The target is the non-heme iron oxygenase ferredoxin subunit from Pseudomonadota.

Target sequence: MQKVSLFPTSELSENEVRLVEIDGYPPIAIYNLAGDFFATDDTCTHGNASMSEGDIDGDEIYCPFHMGAFDIRTGEATVPPCVTPLKTYQTEVVDQMVSIFLEKA

Starting minibinder, the initial reference: SIEALDAEIARLQQLLEDLDAMIAEFVRDSGARLRGARERGELDPDDVVEYERQLKRMGRIKAKTQRRLAEAQARRAREQ

This is the structural model for those sequences.
């Protein structure tokens, strides 16, 4: 595992999602839920939609296409047609910096 | 690069077209189902709430996508 610094917490407001691209890894979506930060693959498992272009409603992220959804904390598919979970990543906030833990490429 | 920006603009335009089609289909299909249930005296108020909530979600995604497109077009114009 390697730890990668992403951005300060101030750069992602509550109830928002943003895309991060890290060389050697697939696109990753970072979410702020009530001051806690979460991470999933950005590519929807149902189609090639970007989760960062979707809508956060409660603890769920809604895909922009077909309006399926996943639980942001667990990656579990919660609303059809989404079935296959999103991969999640461990995150950490230290000194107001959001970091992610990635398997070494 | 200008090519990457043009590709992003095209992608956002396609996303908006797909969103518009999806919203129209949702209103047509789910709206008809709710109207039919109402006429039969079988309308569940929870289904109306969920219909409106879903429509609001699609609207928020569309608005976000429109803002991103406008921003990309503004950057393109500055780089000409």
């Amino acid at each position: 595992m390697q730890k990668v610094s992403l951005f300060p917490t101030s750069e992602l407001s509550e109830n928002e999602v943003r895309l991060v691209e890290i060389d050697g890894y697939p696109p990753i979506a970072i979410y702020n839920l009530a001051g806690d930060f979460f991470a999933t693959d950005d590519t929807c498992t149902h189609g090639n939609a970007s989760m960062s272009e979707g809508d956060i409603d409660g603890d769920e992220i809604y895909c922009p296409f077909h309006m399926g959804a996943f639980d942001i904390r667990t990656g579990e598919a919660t609303v059809p047609p989404c079935v296959t979970p999103l991969k999640t990543y461990q995150t950490e906030v230290v000194d107001q910096m959001v970091s992610i833990f990635l398997e070494k490429a | 690069s200008i090519e990457a920006l043009d590709a992003e603009i095209a992608r956002l335009q396609q996303l908006l077209e797909d969103l518009d089609a999806m919203i129209a289909e949702f209103v047509r299909d789910s709206g008809a189902r709710l109207r039919g249930a109402r006429e039969r005296g079988e309308l569940d108020p929870d289904d109306v709430v969920e219909y409106e909530r879903q429509l609001k979600r699609m609207g928020r995604i569309k608005a976000k996508t429109q803002r991103r497109l406008a921003e990309a077009q503004a950057r393109r114009a500055r780089e000409q």

All structures here are computed, and every effect on binding is predicted from them rather than measured.

## Trial 1: R57L and I61A

On the binder's second helix, R57 lies against target Y62 and forms a salt bridge with target D57, while I61 covers target G54, D55 and P64. Modeling suggests that, upon R57L and I61A, the binder loses much of its affinity. No reliable bound arrangement emerges, probably because a charge pair and a nonpolar contact disappear together.

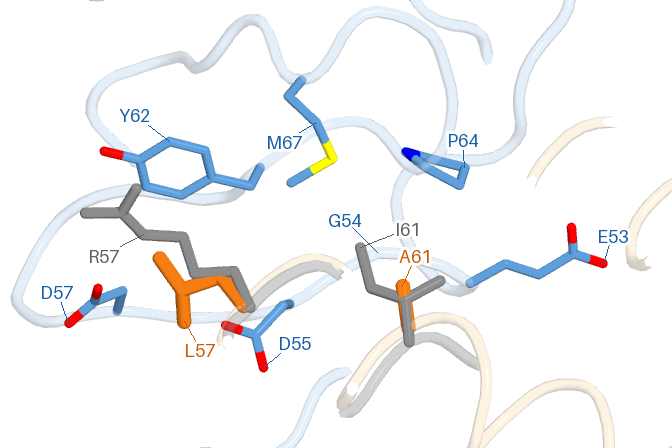
R57L and I61A overlaid on the reference pose, with old side chains gray, new ones orange, and target residues including D57, Y62 and P64 blue. These views use one predicted model apiece and draw its polar contacts as dashes; some don't hold up in repeat predictions, and the text doesn't count them.

## Trial 2: Q54V and K64R

Binder Q54 rests on target M67, and binder K64 lies along target E53, hydrogen bonding to the backbone of S52 and G54. In the prediction, Q54V with K64R seems to hurt binding. Valine only grazes M67, and arginine bonds to the backbone of E53 and G54. Binder R57 and R68 gain polar contacts, but these apparently fail to offset the poorer packing.

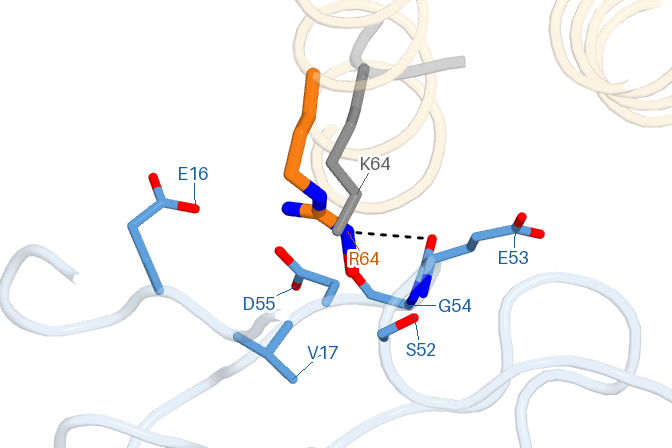
K64R beside target S52, E53 and G54.

## Trial 3: L19Q and M22L

On the binder's first helix, L19 skims target P64, and M22 contacts target F65 and M67. With L19Q and M22L, the complex is predicted to stay about as strong as before, and the reference is kept. Glutamine remains marginal, while leucine meets target H66 and M67, suggesting that another medium-sized nonpolar side chain can stand in for methionine.

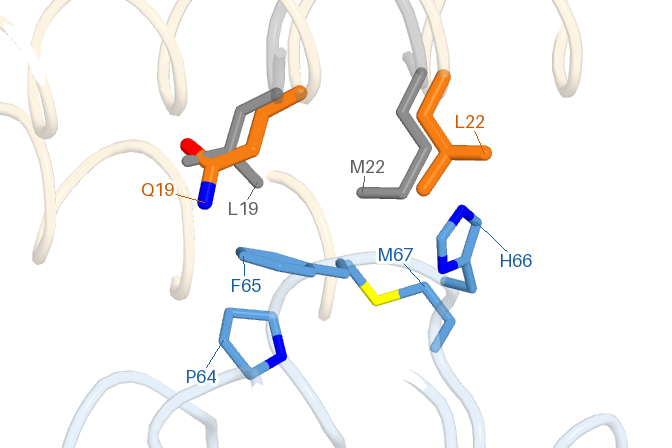
M22L and L19Q near target P64, F65, H66 and M67.

## Trial 4: M22I and R57H

Binder M22 touches target F65 and M67, and binder R57 engages target D57 and Y62. Incorporating M22I and R57H is expected to leave affinity much the same, so neither is carried forward. Isoleucine keeps F65. Histidine still lies against D57 and Y62 and hydrogen bonds to target D55. Binder K56 takes over the salt bridge to D57 as binder R53 turns to Y62, a rearrangement that may compensate for the missing arginine.

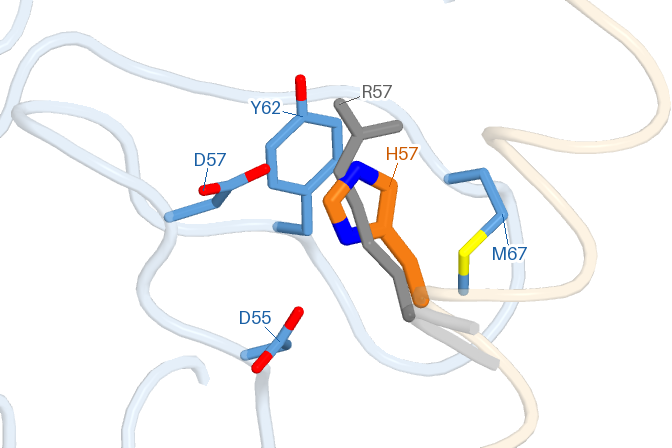
R57H among target D55, D57, Y62 and M67.

## Trial 5: R11E and R57W

Binder R11, on the first helix, pairs with target E53, as binder R57 does with target D57. Modeling suggests a steep loss of affinity upon R11E and R57W. The binder cannot be placed with confidence. Glutamate plausibly repels E53, while tryptophan brings bulk without a charge to complement D57.

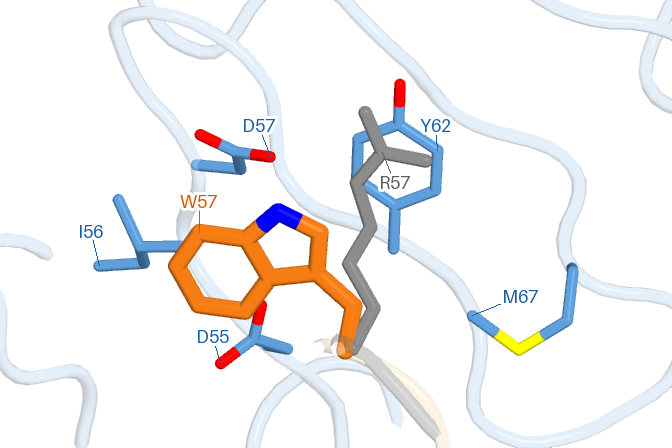
R57W overlaid on the reference pose, near target D55, D57 and Y62.

## Trial 6: L19W and I61V

Binder L19 scarcely reaches target P64, whereas binder I61 spans target G54, D55 and P64. L19W with I61V seems to hurt predicted binding. Tryptophan gains P64 and neighboring F65, but valine holds only G54. Binder F26 replaces M58 against target M67, and binder R57 loses packing against target D57. Added contact at the edge may be a poor exchange for a close fit at the center.

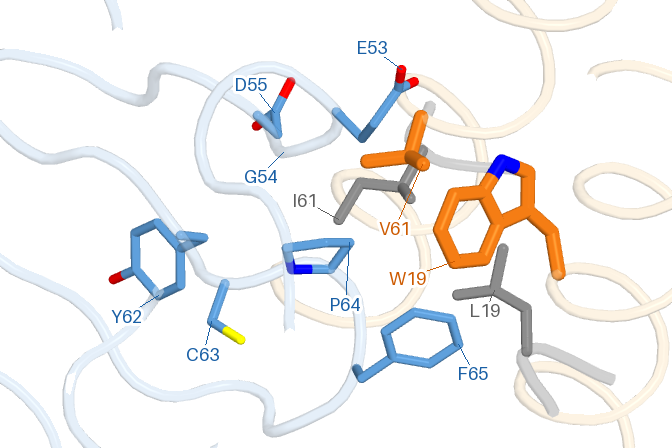
I61V and L19W near target G54, D55, P64 and F65.

## Trial 7: L15Y, M22V, I61N and K64H

Binder L15 and M22 share target F65, I61 covers target G54, D55 and P64, and K64 bonds to the target backbone. Owing to these edits, the modeled complex weakens greatly. It has no dependable geometry, so the cause is unresolved, although a polar asparagine in place of isoleucine is a reasonable suspect.

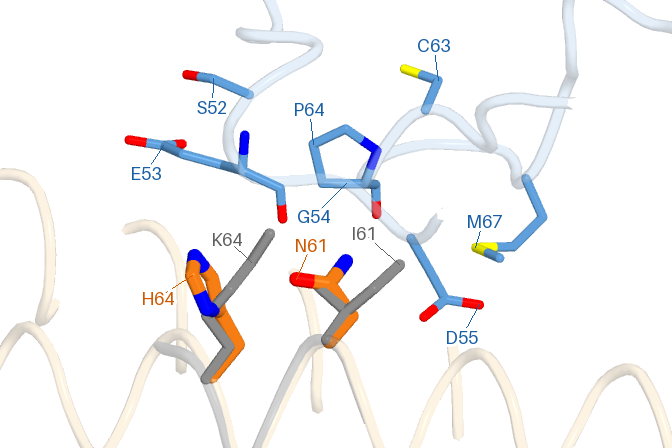
I61N and K64H overlaid on the reference pose, near target S52, G54 and P64.

## Trial 8: R57M and I61T

Binder R57 meets target D57 and Y62, and I61, a helical turn away, meets target G54, D55 and P64. Incorporating R57M and I61T is expected to reduce affinity sharply. The binder's placement becomes uncertain. Methionine is long like arginine and threonine is branched like isoleucine, so rough resemblance in shape seems insufficient when charge and polarity change.

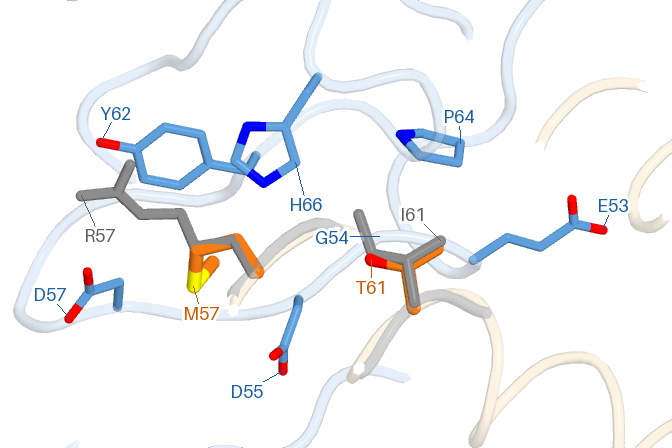
I61T and R57M near target G54, D57, Y62 and P64.

## Trial 9: D18E and R68D

Binder D18 leans on target F65, and binder R68, on the second helix, forms a salt bridge with target E53. Modeling suggests that, upon D18E and R68D, affinity falls a long way. Neither new residue keeps a stable target contact. Reversing the charge beside E53 is a likely cause, though losing the F65 contact may contribute.

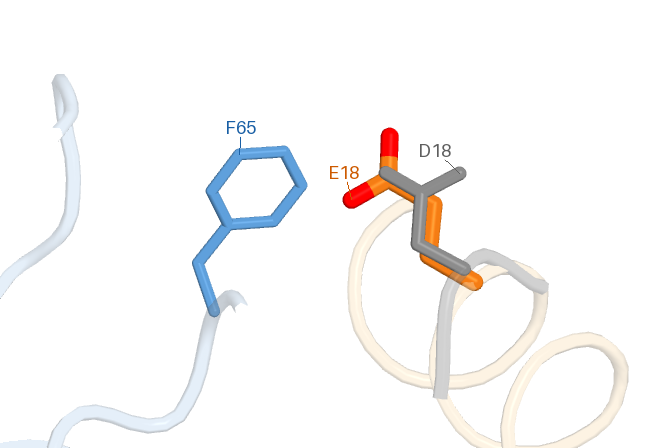
D18E beside target F65.

## Trial 10: E17A and P45L

Binder E17, on the first helix, and P45, on the second, make no consistent contact with the target. E17A with P45L seems to help predicted binding, and this variant becomes the reference. Both positions remain off the interface, and binder M22 lets go of target F65, so contacts do not explain the gain. Replacing proline may steady the helix, and removing a negative charge may suit an acidic target.

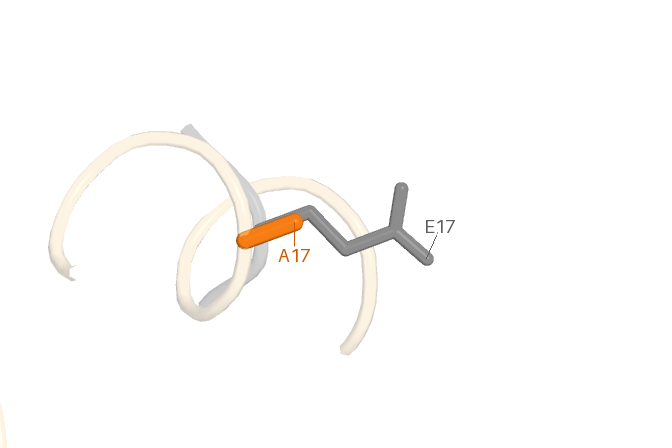
E17A, with no target residue close enough to draw.

## Trial 11: A21E and R68L

Binder A21, on the first helix, has no regular target partner, while binder R68 pairs with target E53. Owing to A21E and R68L, the modeled complex strengthens, and both edits join the reference. E21 stays free of the target, and leucine lies against E53. Packing on that glutamate's methylene groups may serve in place of an exposed salt bridge, although neither edit is tested alone.

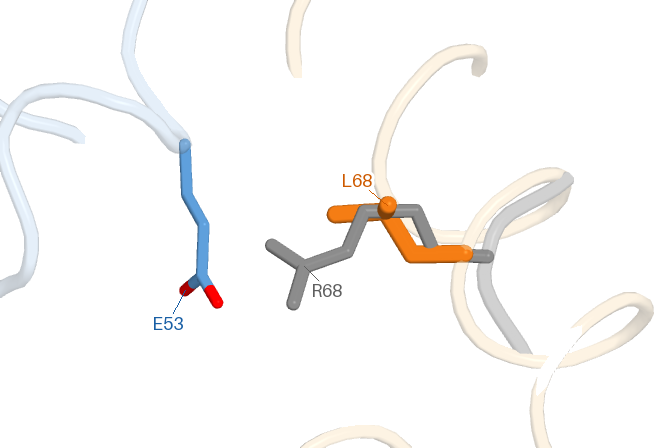
R68L beside target E53.

## Trial 12: R11Y, R57Q, I61R and K64E

Binder R11 and R57 pair with target E53 and D57, and K64 bonds to the target backbone. Binder I61 now reaches target M67 as well as G54, D55 and P64. Incorporating these edits is predicted to reduce affinity severely. No convincing complex forms. Likely reasons include lost salt bridges, a charge crowded into the isoleucine site, and a glutamate unable to donate lysine's hydrogen bonds.

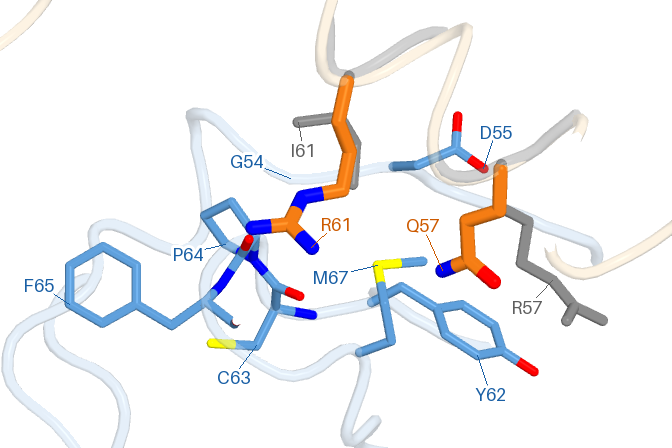
I61R and R57Q overlaid on the reference pose, near target D55, Y62, P64 and M67.

## Trial 13: L12R and L15A

On the binder's first helix, L12 brushes target E53 and L15 sits against target F65. Modeling suggests that, upon L12R and L15A, the binder loses affinity heavily. Arginine gains a salt bridge with E53, but alanine hardly reaches F65. The gap left by so short a side chain probably costs more than the new charge pair returns.

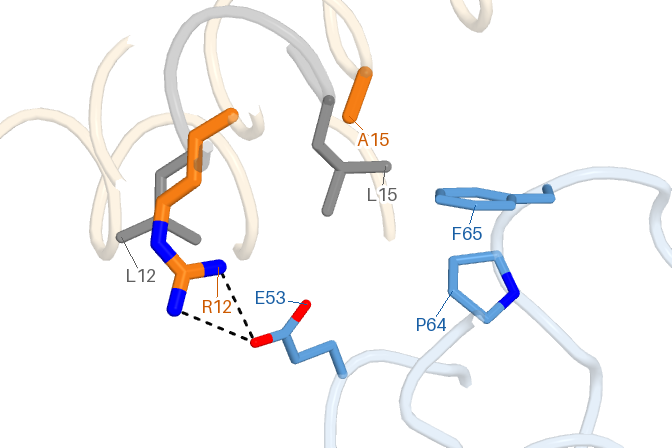
L15A and L12R near target E53, P64 and F65.

## Trial 14: M58W and I61K

Binder M58 and I61 both contact target M67, with I61 extending over target G54, D55 and P64. M58W with I61K seems to hurt predicted binding badly. The new contacts cannot be assigned reliably. Tryptophan may crowd M67, and lysine would have to shed water to occupy a site that appears to prefer hydrocarbon.

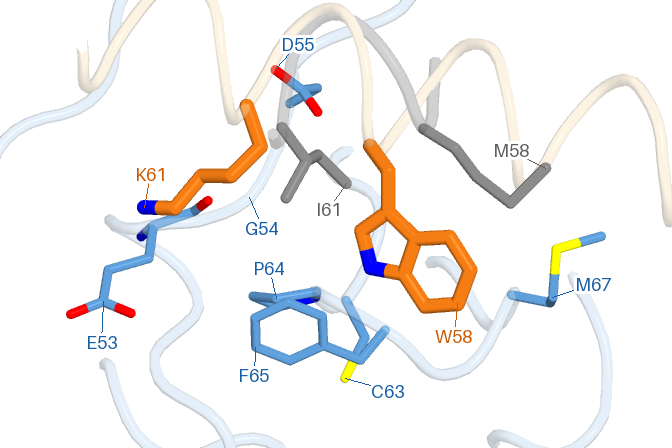
I61K and M58W near target G54, D55, P64 and M67.

## Trial 15: R11Y and M22F

Binder R11 forms a salt bridge with target E53, and binder M22 rests on target M67. Owing to R11Y and M22F, the computed complex weakens markedly. Tyrosine hydrogen bonds to E53 and touches target F65, while phenylalanine meets target H66 and M67. Binder Q54 and R57, however, lose M67. The phenyl ring may displace them, and a neutral hydrogen bond may not replace the charge pair.

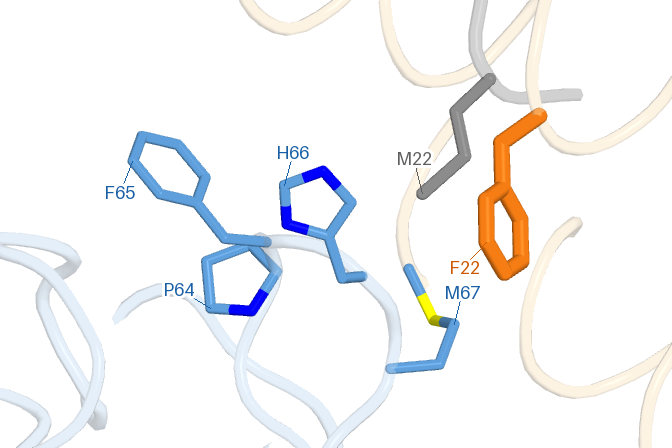
M22F near target F65, H66 and M67.

## Trial 16: V49P, L68K, A72V and R75E

Among these residues of the binder's second helix, only L68 consistently touches the target, at E53. Incorporating the edits is expected to reduce affinity. None of the replacements holds a target contact, even the lysine, whose charge complements E53. Lost packing may be responsible, as may a helix-disrupting proline or the added negative charge.

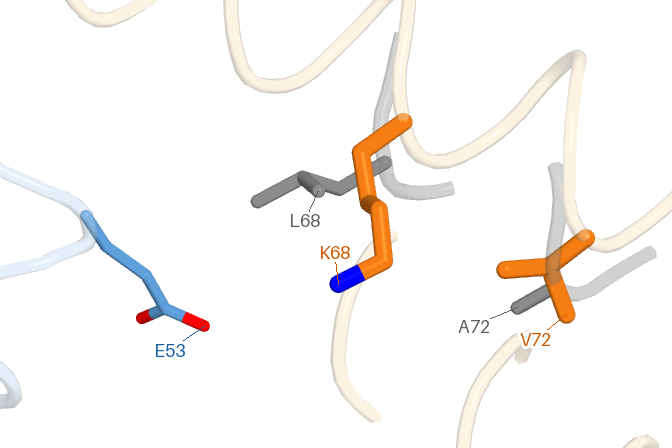
L68K and A72V with target E53.

## Trial 17: M22W and R53Y

Binder M22 contacts target M67, and binder R53, on the second helix, pairs with target D57. Modeling suggests a large drop in affinity upon M22W and R53Y. Tryptophan spreads over target P64, F65 and M67 and bonds to the F65 backbone. Tyrosine offers D57 only a hydrogen bond, and binder R57 loses its packing on D57 and its bond to target Y62. Damage to this polar network seems to outweigh the broader nonpolar contact.

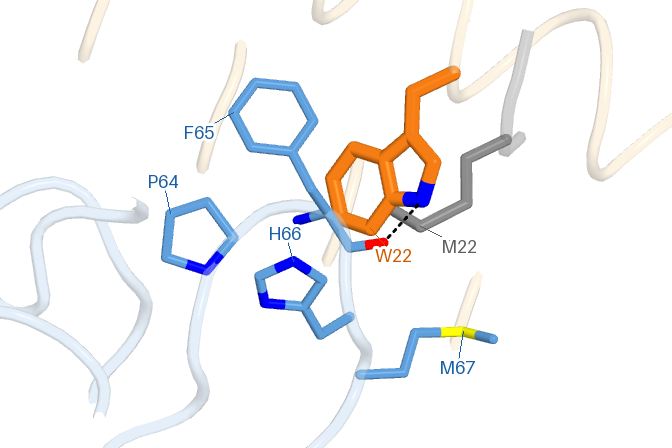
M22W near target P64, F65 and M67.

## Trial 18: Q14G, L15Q, K56A and Q73E

Binder L15 lies against target F65, while binder Q14, K56 and Q73 have no lasting target contacts. Together the edits seem to help predicted binding, and all enter the reference. Only Q15 engages the target, hydrogen bonding to E53 and resting on P64. Glutamine may suit this boundary between polar and nonpolar surface because it has an amide and the reach that alanine lacks, though its contribution is not isolated.

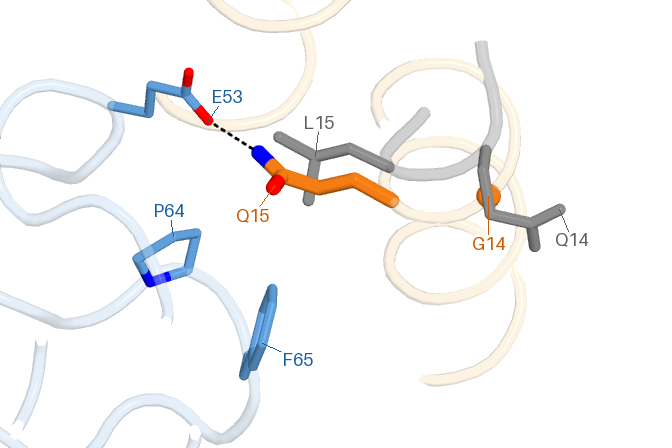
L15Q and Q14G near target E53, P64 and F65.

## The resulting design

The best design is that of trial 18, which carries Q14G, L15Q, E17A, A21E, P45L, K56A, R68L and Q73E. It is predicted to bind far better than the start, and its interface is modeled with confidence.

Final sequence: SIEALDAEIARLQGQLADLDEMIAEFVRDSGARLRGARERGELDLDDVVEYERQLARMGRIKAKTQRLLAEAEARRAREQ

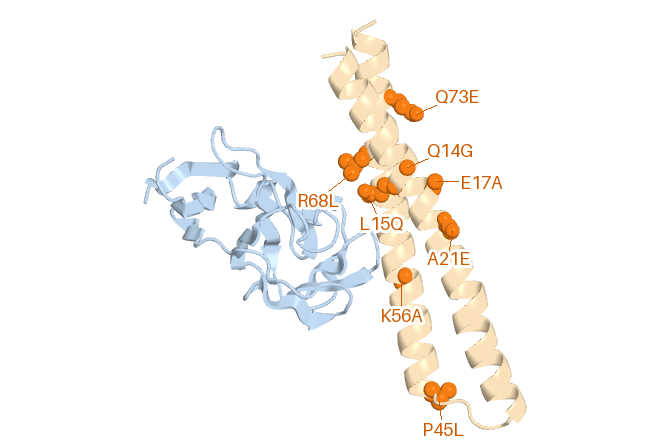
The whole final complex, with the target pale blue, the binder pale orange, and side chains that differ from the start as orange spheres.

The predictions favor a second helix with a nonpolar center flanked by positive charges. Binder I61 covers target G54, D55, P64 and M67, and every variant replacing it fares worse, though always alongside other edits. Binder Q54 and M58 add contact with M67. Around them, binder R53 and R57 pair with target D57, R60 pairs with target D55, and K64 bonds to the backbone of target S52 and G54. Histidine is tolerated at binder position 57 in a variant where a neighbor supplies the salt bridge.

Toward the edges, the favored binder surrounds target E53 with the charge of R11, the amide of Q15 and the hydrocarbon of L68, although binder E8 remains close enough to repel it. A medium-sized nonpolar residue suits binder position 22, beside the target's loop at F65 and H66. Positions outside the interface also deserve attention, since edits there alone can improve predicted binding.

On the evidence of combined edits, the predictions disfavor smaller, polar or charged residues at binder position 61, acids at 11, 64 or 68, alanine at 15, and aromatic rings at 22. They give little support to adding peripheral contacts at the expense of those the second helix already makes.